The target is the C-terminal domain of a peptidase M15A, and the binder is a nanobody. The site is a helical surface bordered by the target's N-terminus and nearby loops.

Target sequence: MTPHFSLAELTTTDHREFDNTPPPEVLPNLMRMALLMEQVRSLLGQPIFVTSGYRSKQVNDAVGSKDTSQHRLGCAVDFKCARLTPDQIVKRIKASDFAFDQLIREFDSWTHISVPSSQGVAPRRQTLIIDRAGARPFV

Starting nanobody: QVQLQESGGGLVQAGGSLRLSCAASGSDLSTAAMGWYRQAPGKQREFVAISYRTYTEYAGSVKGRFTISRDNAKNTVYLQMNSLEPEDTAVYYCNVVTILYAYWGQGTQVTVSA

Computed backbone of the complex, before any changes:
Amino acid sequence: MTPHFSLAELTTTDHREFDNTPPPEVLPNLMRMALLMEQVRSLLGQPIFVTSGYRSKQVNDAVGSKDTSQHRLGCAVDFKCARLTPDQIVKRIKASDFAFDQLIREFDSWTHISVPSSQGVAPRRQTLIIDRAGARPFV
Amino acid sequence: QVQLQESGGGLVQAGGSLRLSCAASGSDLSTAAMGWYRQAPGKQREFVAISYRTYTEYAGSVKGRFTISRDNAKNTVYLQMNSLEPEDTAVYYCNVVTILYAYWGQGTQVTVSA
Repeated sequence: MTPHFSLAELTTTDHREFDNTPPPEVLPNLMRMALLMEQVRSLLGQPIFVTSGYRSKQVNDAVGSKDTSQHRLGCAVDFKCARLTPDQIVKRIKASDFAFDQLIREFDSWTHISVPSSQGVAPRRQTLIIDRAGARPFV
Repeated sequence: QVQLQESGGGLVQAGGSLRLSCAASGSDLSTAAMGWYRQAPGKQREFVAISYRTYTEYAGSVKGRFTISRDNAKNTVYLQMNSLEPEDTAVYYCNVVTILYAYWGQGTQVTVSA
């Protein structure tokens, strides 16, 4: 898809029992995410480990996520860096002018970043923490 | 908004060549990804080629036969298709992608006769 992000990476899943092949309509959204992730990689200055991208309905149900998840349309990526915590990652991206929709520190374990699922919708640049206590703004 | 106009399709015999063009009108698209997809009768639309800055990528089925190029001054992407086979018969769609938008062309028919 881009120099540092392949289709295989953006469709990776721990739920290999389910088919996670994106339908053709999703491929442009995965390209939008790959473009954003290239900016993120350049900002963070190190390799990015994608843990989730596109989720089929079966994969999405298996991870306990809602049908309205932006991953369902290829509009979200969960990732880690070896040398940065999710907190540090969110702080650095929040300080940028990147056109993300949501940016979430999840369970102090990974970072979620997304673009709007609908064309022409302005990105919210919403920053959140999600953990066992629920969702709250990232300060 | 970006508008896309494809051209260069048509009928060609197996082993022949065609060059597709897609002109994008609008703002500077030099940092956009520009590419080609195709849809054969009764099949799903599939990836063919992409150009992003200096990066190019091809579907395995066309690698070595098709070449993508772009002219950023004209906001135009090209697909040179050589050694065409009947299995290459499809509607070819131009695609232009930014972080915020994905644009599709109307498609151009390519028919490869035996």

Numbering runs sequentially along each chain, not by an antibody scheme. All structures and binding outcomes here are computed, and none is measured. Each round mutates the running best, initially the starting nanobody, and is compared with it.

What does Y52→K/Y55→V/N95→R do in round 1? The nanobody's CDR2 tyrosines both rest against target T2 and P3, and Y52 also meets L35. N95, in CDR3, has no lasting contact.

Prediction: Computed binding falls steeply, and the complex cannot be placed reliably. Losing both rings while adding positive charge may be responsible, but the mutations cannot be separated.

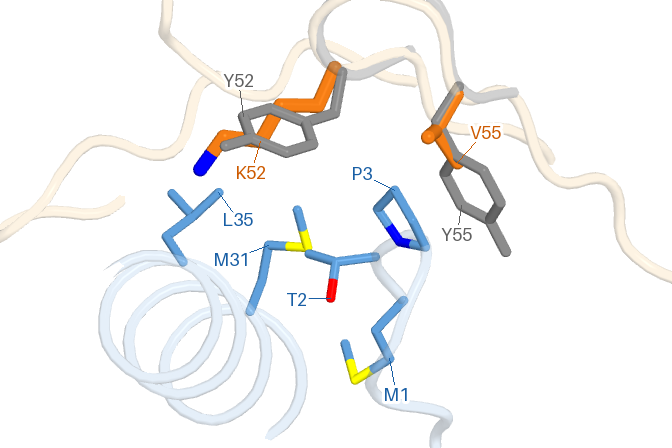
Y52→K/Y55→V laid onto the earlier pose near target T2, P3 and L35, with old side chains gray, new ones orange and target residues blue. In every panel, a dashed line is a polar contact in that particular model; the text goes by what most predictions agree on, which may be fewer bonds.

Round 2 tries I99→Q/Y101→L in CDR3, so what follows? Nanobody I99 lies against target L35 and L36 and hydrogen-bonds to R32 through its backbone, while Y101 touches G120.

Prediction: The variant underperforms badly in silico, with no dependable binding arrangement. A polar glutamine plausibly suits the leucine patch poorly, though Y101→L may contribute.

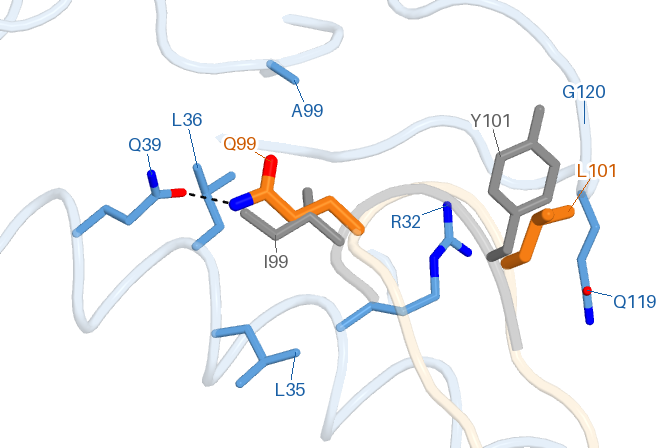
I99→Q/Y101→L near target R32, L35, L36, Q119 and G120.

How does Y52→R/Y55→F/I99→V fare in round 3? It alters the tyrosines on target T2 and P3, along with the isoleucine on L35 and L36.

Prediction: Computed binding again drops far, leaving the pose uncertain. Phenylalanine and valine are conservative replacements, so suspicion falls on arginine, which, like the earlier lysine, puts a charge beside nonpolar target L35.

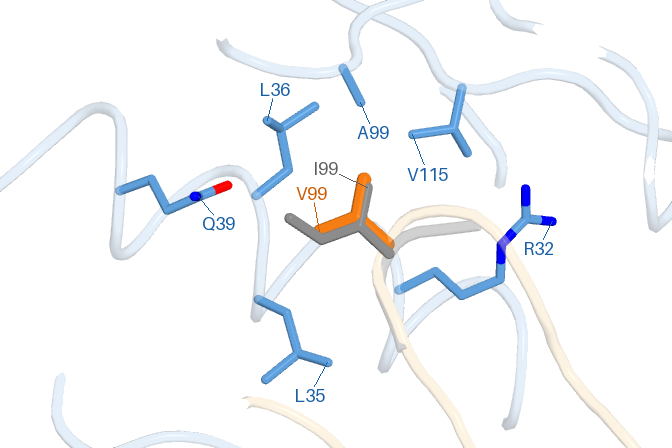
I99→V near target R32, L35 and L36.

And Y55→D/V97→S/I99→V in round 4? Besides Y55 on target T2 and P3 and I99 on the leucines, this changes CDR3's V97, which sits against target M31 and R32.

Prediction: It underperforms in silico. V99 keeps the isoleucine's contacts, but D55 loses hold of the target and S97 retains only M31. The nanobody shifts, with Y37 gaining target M31 as A33 loses it, among other changes. Smaller, polar side chains probably cover these nonpolar surfaces less well.

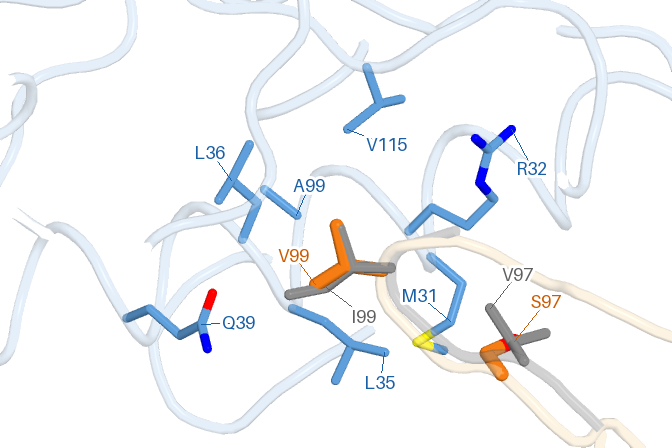
I99→V and V97→S near target M31, R32, L35 and L36.

What comes of L100→F alone in round 5? This CDR3 leucine touches target A99 and P123, and its backbone hydrogen-bonds to R32.

Prediction: Computed binding goes down. F100 still meets A99 and P123, but the hydrogen bond is gone. The rigid ring may fit this spot less comfortably than leucine.

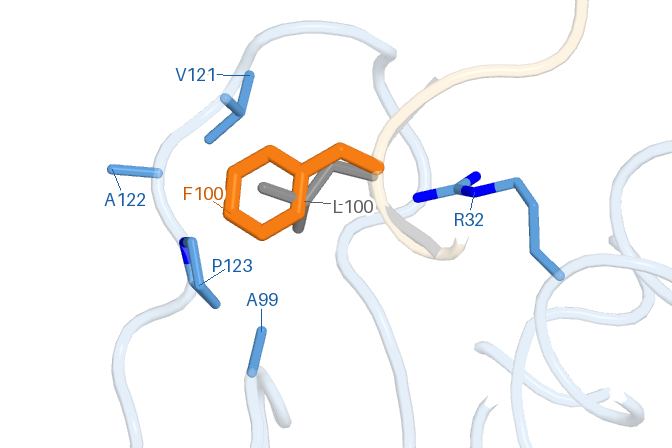
L100→F near target R32, A99 and P123.

Round 6 makes A102→N in CDR3, with what effect? The alanine's only link to the target is a backbone hydrogen bond to Q119.

Prediction: Computed binding goes up, and this becomes the running best. N102 keeps the bond and reaches target P28, which nanobody V97 now touches too. The longer side chain seems to fill space that alanine leaves open.

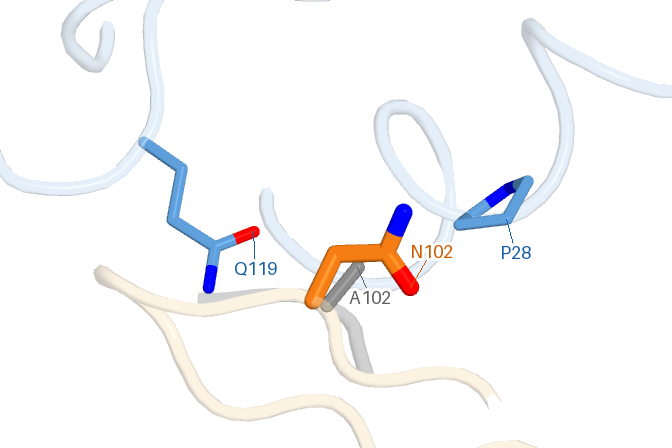
A102→N near target P28 and Q119.

Where does I99→L/L100→I/Y103→G lead in round 7? In CDR3, I99 holds target R32, L35 and L36, L100 now meets just A99 and P123, and Y103 grazes Q119.

Prediction: The variant underperforms by a wide margin in silico, and its placement is unreliable. Swapping isomers changes where the side chains branch, and glycine may loosen the loop, so any of these could matter.

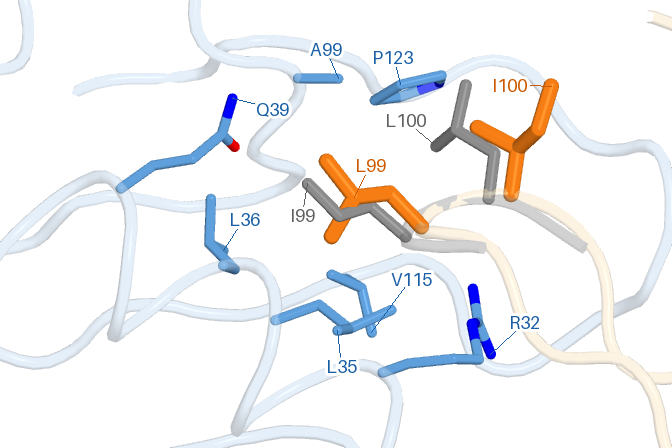
I99→L and L100→I near target L35, L36, A99 and P123.

What about N95→H/L100→V in round 8? Nanobody N95 only brushes target P28, while L100 lies against A99 and P123.

Prediction: Computed binding drops sharply. H95 settles against P28, and V100 makes a backbone hydrogen bond to R32 but loses A99 and P123. Nanobody V97 trades P28 for L35 and N102 gains R32, while A33 and Y37 let go of target M31 and L27. Valine may be too short, or histidine may disturb the fit.

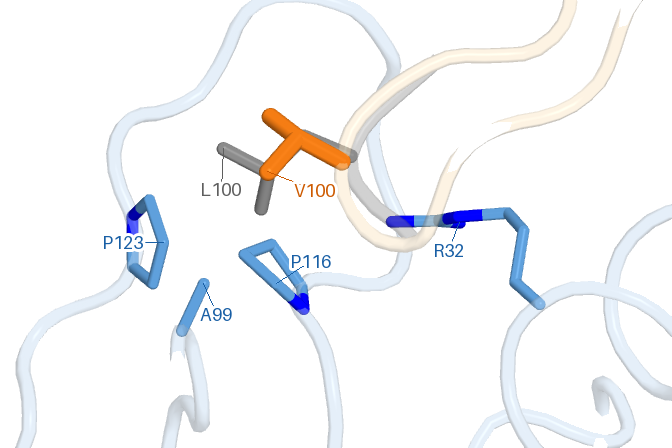
L100→V near target R32, A99 and P123.

Round 9 brings T54→A/Y58→E/N102→D, so how does it compare? CDR2's T54 and Y58 have no persistent target contact, whereas N102 touches P28 and bonds to Q119 through its backbone.

Prediction: It underperforms in silico. D102 keeps the same partners and the other two positions stay uninvolved, so the contacts do not explain the loss. A charge beside nonpolar P28 is one possible cost.

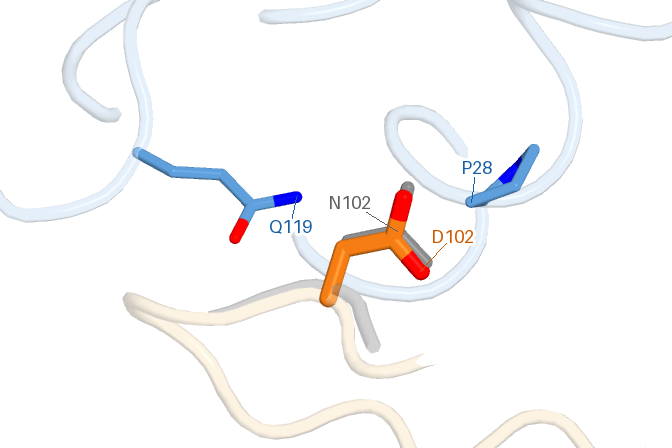
N102→D near target P28 and Q119.

How does Y58→E/N102→W do in round 10? Again, nanobody Y58 is off the interface, and N102 engages target P28 and Q119.

Prediction: This pair outperforms the running best in silico and replaces it. W102 keeps the backbone bond and spreads across target P28, R32, S118 and Q119, while E58 stays clear. The broad indole ring is the likelier cause, although it is not tested alone.

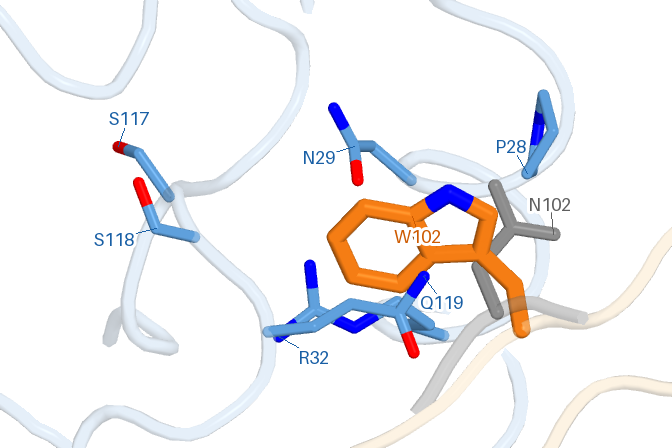
N102→W near target P28, R32, S118 and Q119.

What does E57→D/L100→I do in round 11? CDR2's E57 hydrogen-bonds to the backbone of target M1, and L100 touches A99 and P123.

Prediction: Computed binding goes down. The shorter D57 loses its bond, and I100 keeps P123 but not A99. Either loss could matter, though every replacement of L100 so far has accompanied a decline.

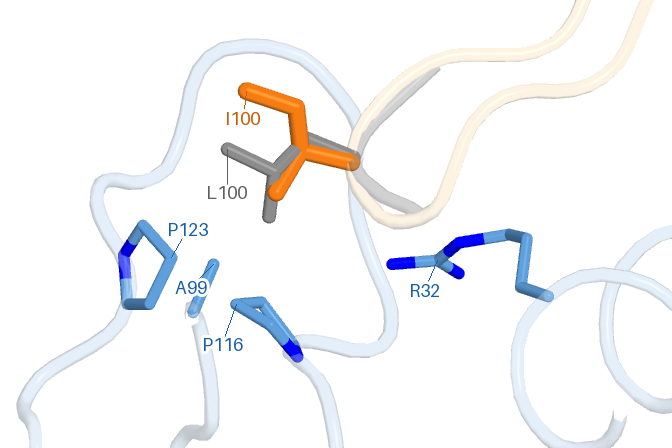
L100→I near target A99 and P123.

Round 12 removes a hydroxyl with Y52→F, so what changes? In the running best, this CDR2 tyrosine rests only on target L35.

Prediction: Computed binding holds about level, and the mutation is not kept. F52 touches T2 and P3 as well as L35. The ring appears sufficient here and the hydroxyl dispensable.

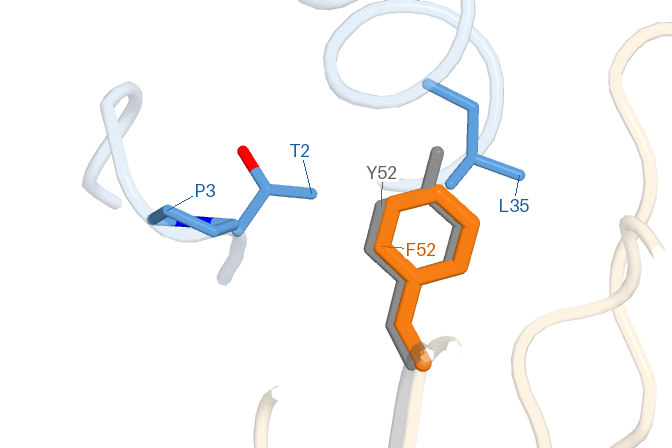
Y52→F near target T2, P3 and L35.

What of T54→G in round 13? This CDR2 threonine has no regular partner on the target.

Prediction: The variant roughly matches the running best in silico, which stays in place. G54 makes no lasting contact either, suggesting that this side chain contributes little.

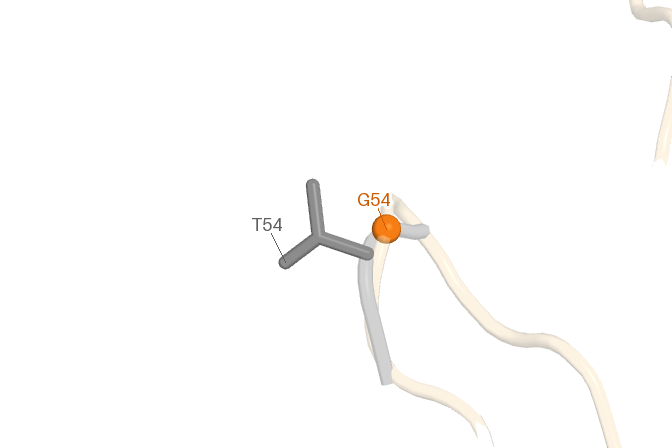
T54→G, with no target residue close enough to be drawn.

And Y101→N in round 14? This CDR3 tyrosine now leans against target Q119.

Prediction: Computed binding is essentially unchanged, and Y101 stays. N101 only skims R32 and Q119, so the ring's contact seems to count for little. That points toward I99→Q as the more damaging mutation in round 2.

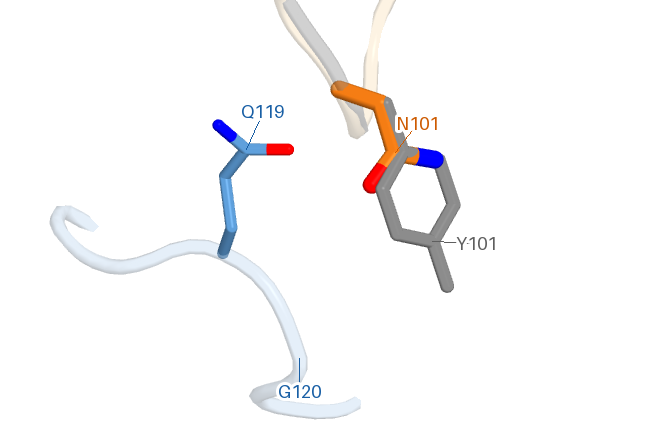
Y101→N near target Q119 and G120.

How does Y55→H/W102→S turn out in round 15? Nanobody Y55 covers target T2 and P3, and W102 spans P28, R32, S118 and Q119.

Prediction: It underperforms in silico. H55 keeps the tyrosine's partners, but S102 retains only the backbone bond to Q119. Nanobody Y52 picks up T2 and Y101 picks up G120, which apparently cannot offset the lost tryptophan surface.

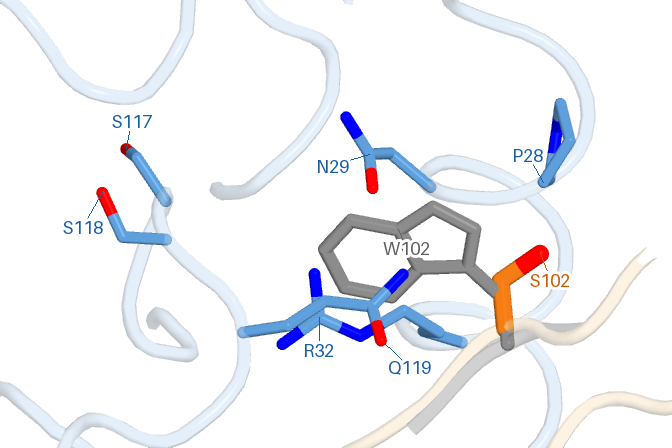
W102→S near target P28, R32, S118 and Q119.

What does T31→Y/Y52→F/E57→D bring in round 16? CDR1's T31 has no settled target contact, Y52 touches L35, and E57 bonds to the backbone of M1.

Prediction: Computed binding goes up, making this the running best. Y31 lies against target L35 and Q39 and makes backbone hydrogen bonds with them. F52 meets T2, P3 and L35, D57 loses its bond, and nanobody Y55 gains M1. Since Y52→F alone changes little and E57→D removes a contact, Y31 probably drives the gain, though no variant isolates it.

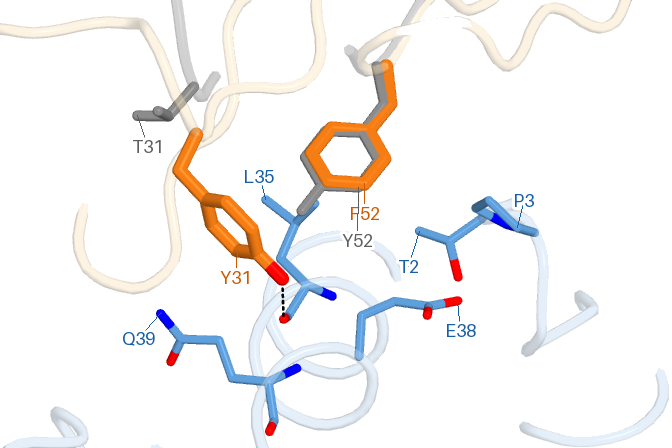
Y52→F and T31→Y near target T2, P3, L35 and Q39.

The round 16 design is the best overall. It carries T31→Y/Y52→F/E57→D/Y58→E/A102→W, far outperforms the starting nanobody in silico, and has a confidently modelled interface.

Final nanobody: QVQLQESGGGLVQAGGSLRLSCAASGSDLSYAAMGWYRQAPGKQREFVAISFRTYTDEAGSVKGRFTISRDNAKNTVYLQMNSLEPEDTAVYYCNVVTILYWYWGQGTQVTVSA

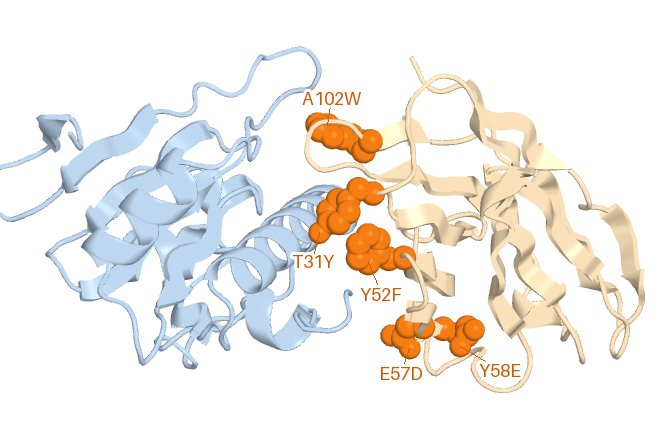
The whole final complex, with the target pale blue, the nanobody pale orange and side chains that differ from the start as orange spheres.

For this target, the predictions favor nonpolar coverage of the helical face, extended by aromatic side chains. In CDR3, that means V97 on target P28, M31 and R32, I99 on L35 and L36, and leucine at 100 against A99 and P123. Nanobody position 102 does best with tryptophan, which covers the surface from target P28 to Q119 while keeping its backbone hydrogen bond.

In the other loops, the predictions favor tyrosine at 31 beside target L35 and Q39, and rings at 52 and 55 against T2 and P3. Nanobody A33, Y37, Q44, I50 and W104 complete the interface along target P24 to M31, but are never varied. Positions 54 and 101 tolerate the single mutations tried, and the hydrogen bond from E57 is not essential.

The predictions argue against replacing L100 with phenylalanine. On weaker evidence from combined mutations, they also discourage valine or isoleucine at 100, positive charge at 52, aspartate or valine at 55, polar side chains at 97 and 99, bulkier ones at 95, and serine or aspartate at 102.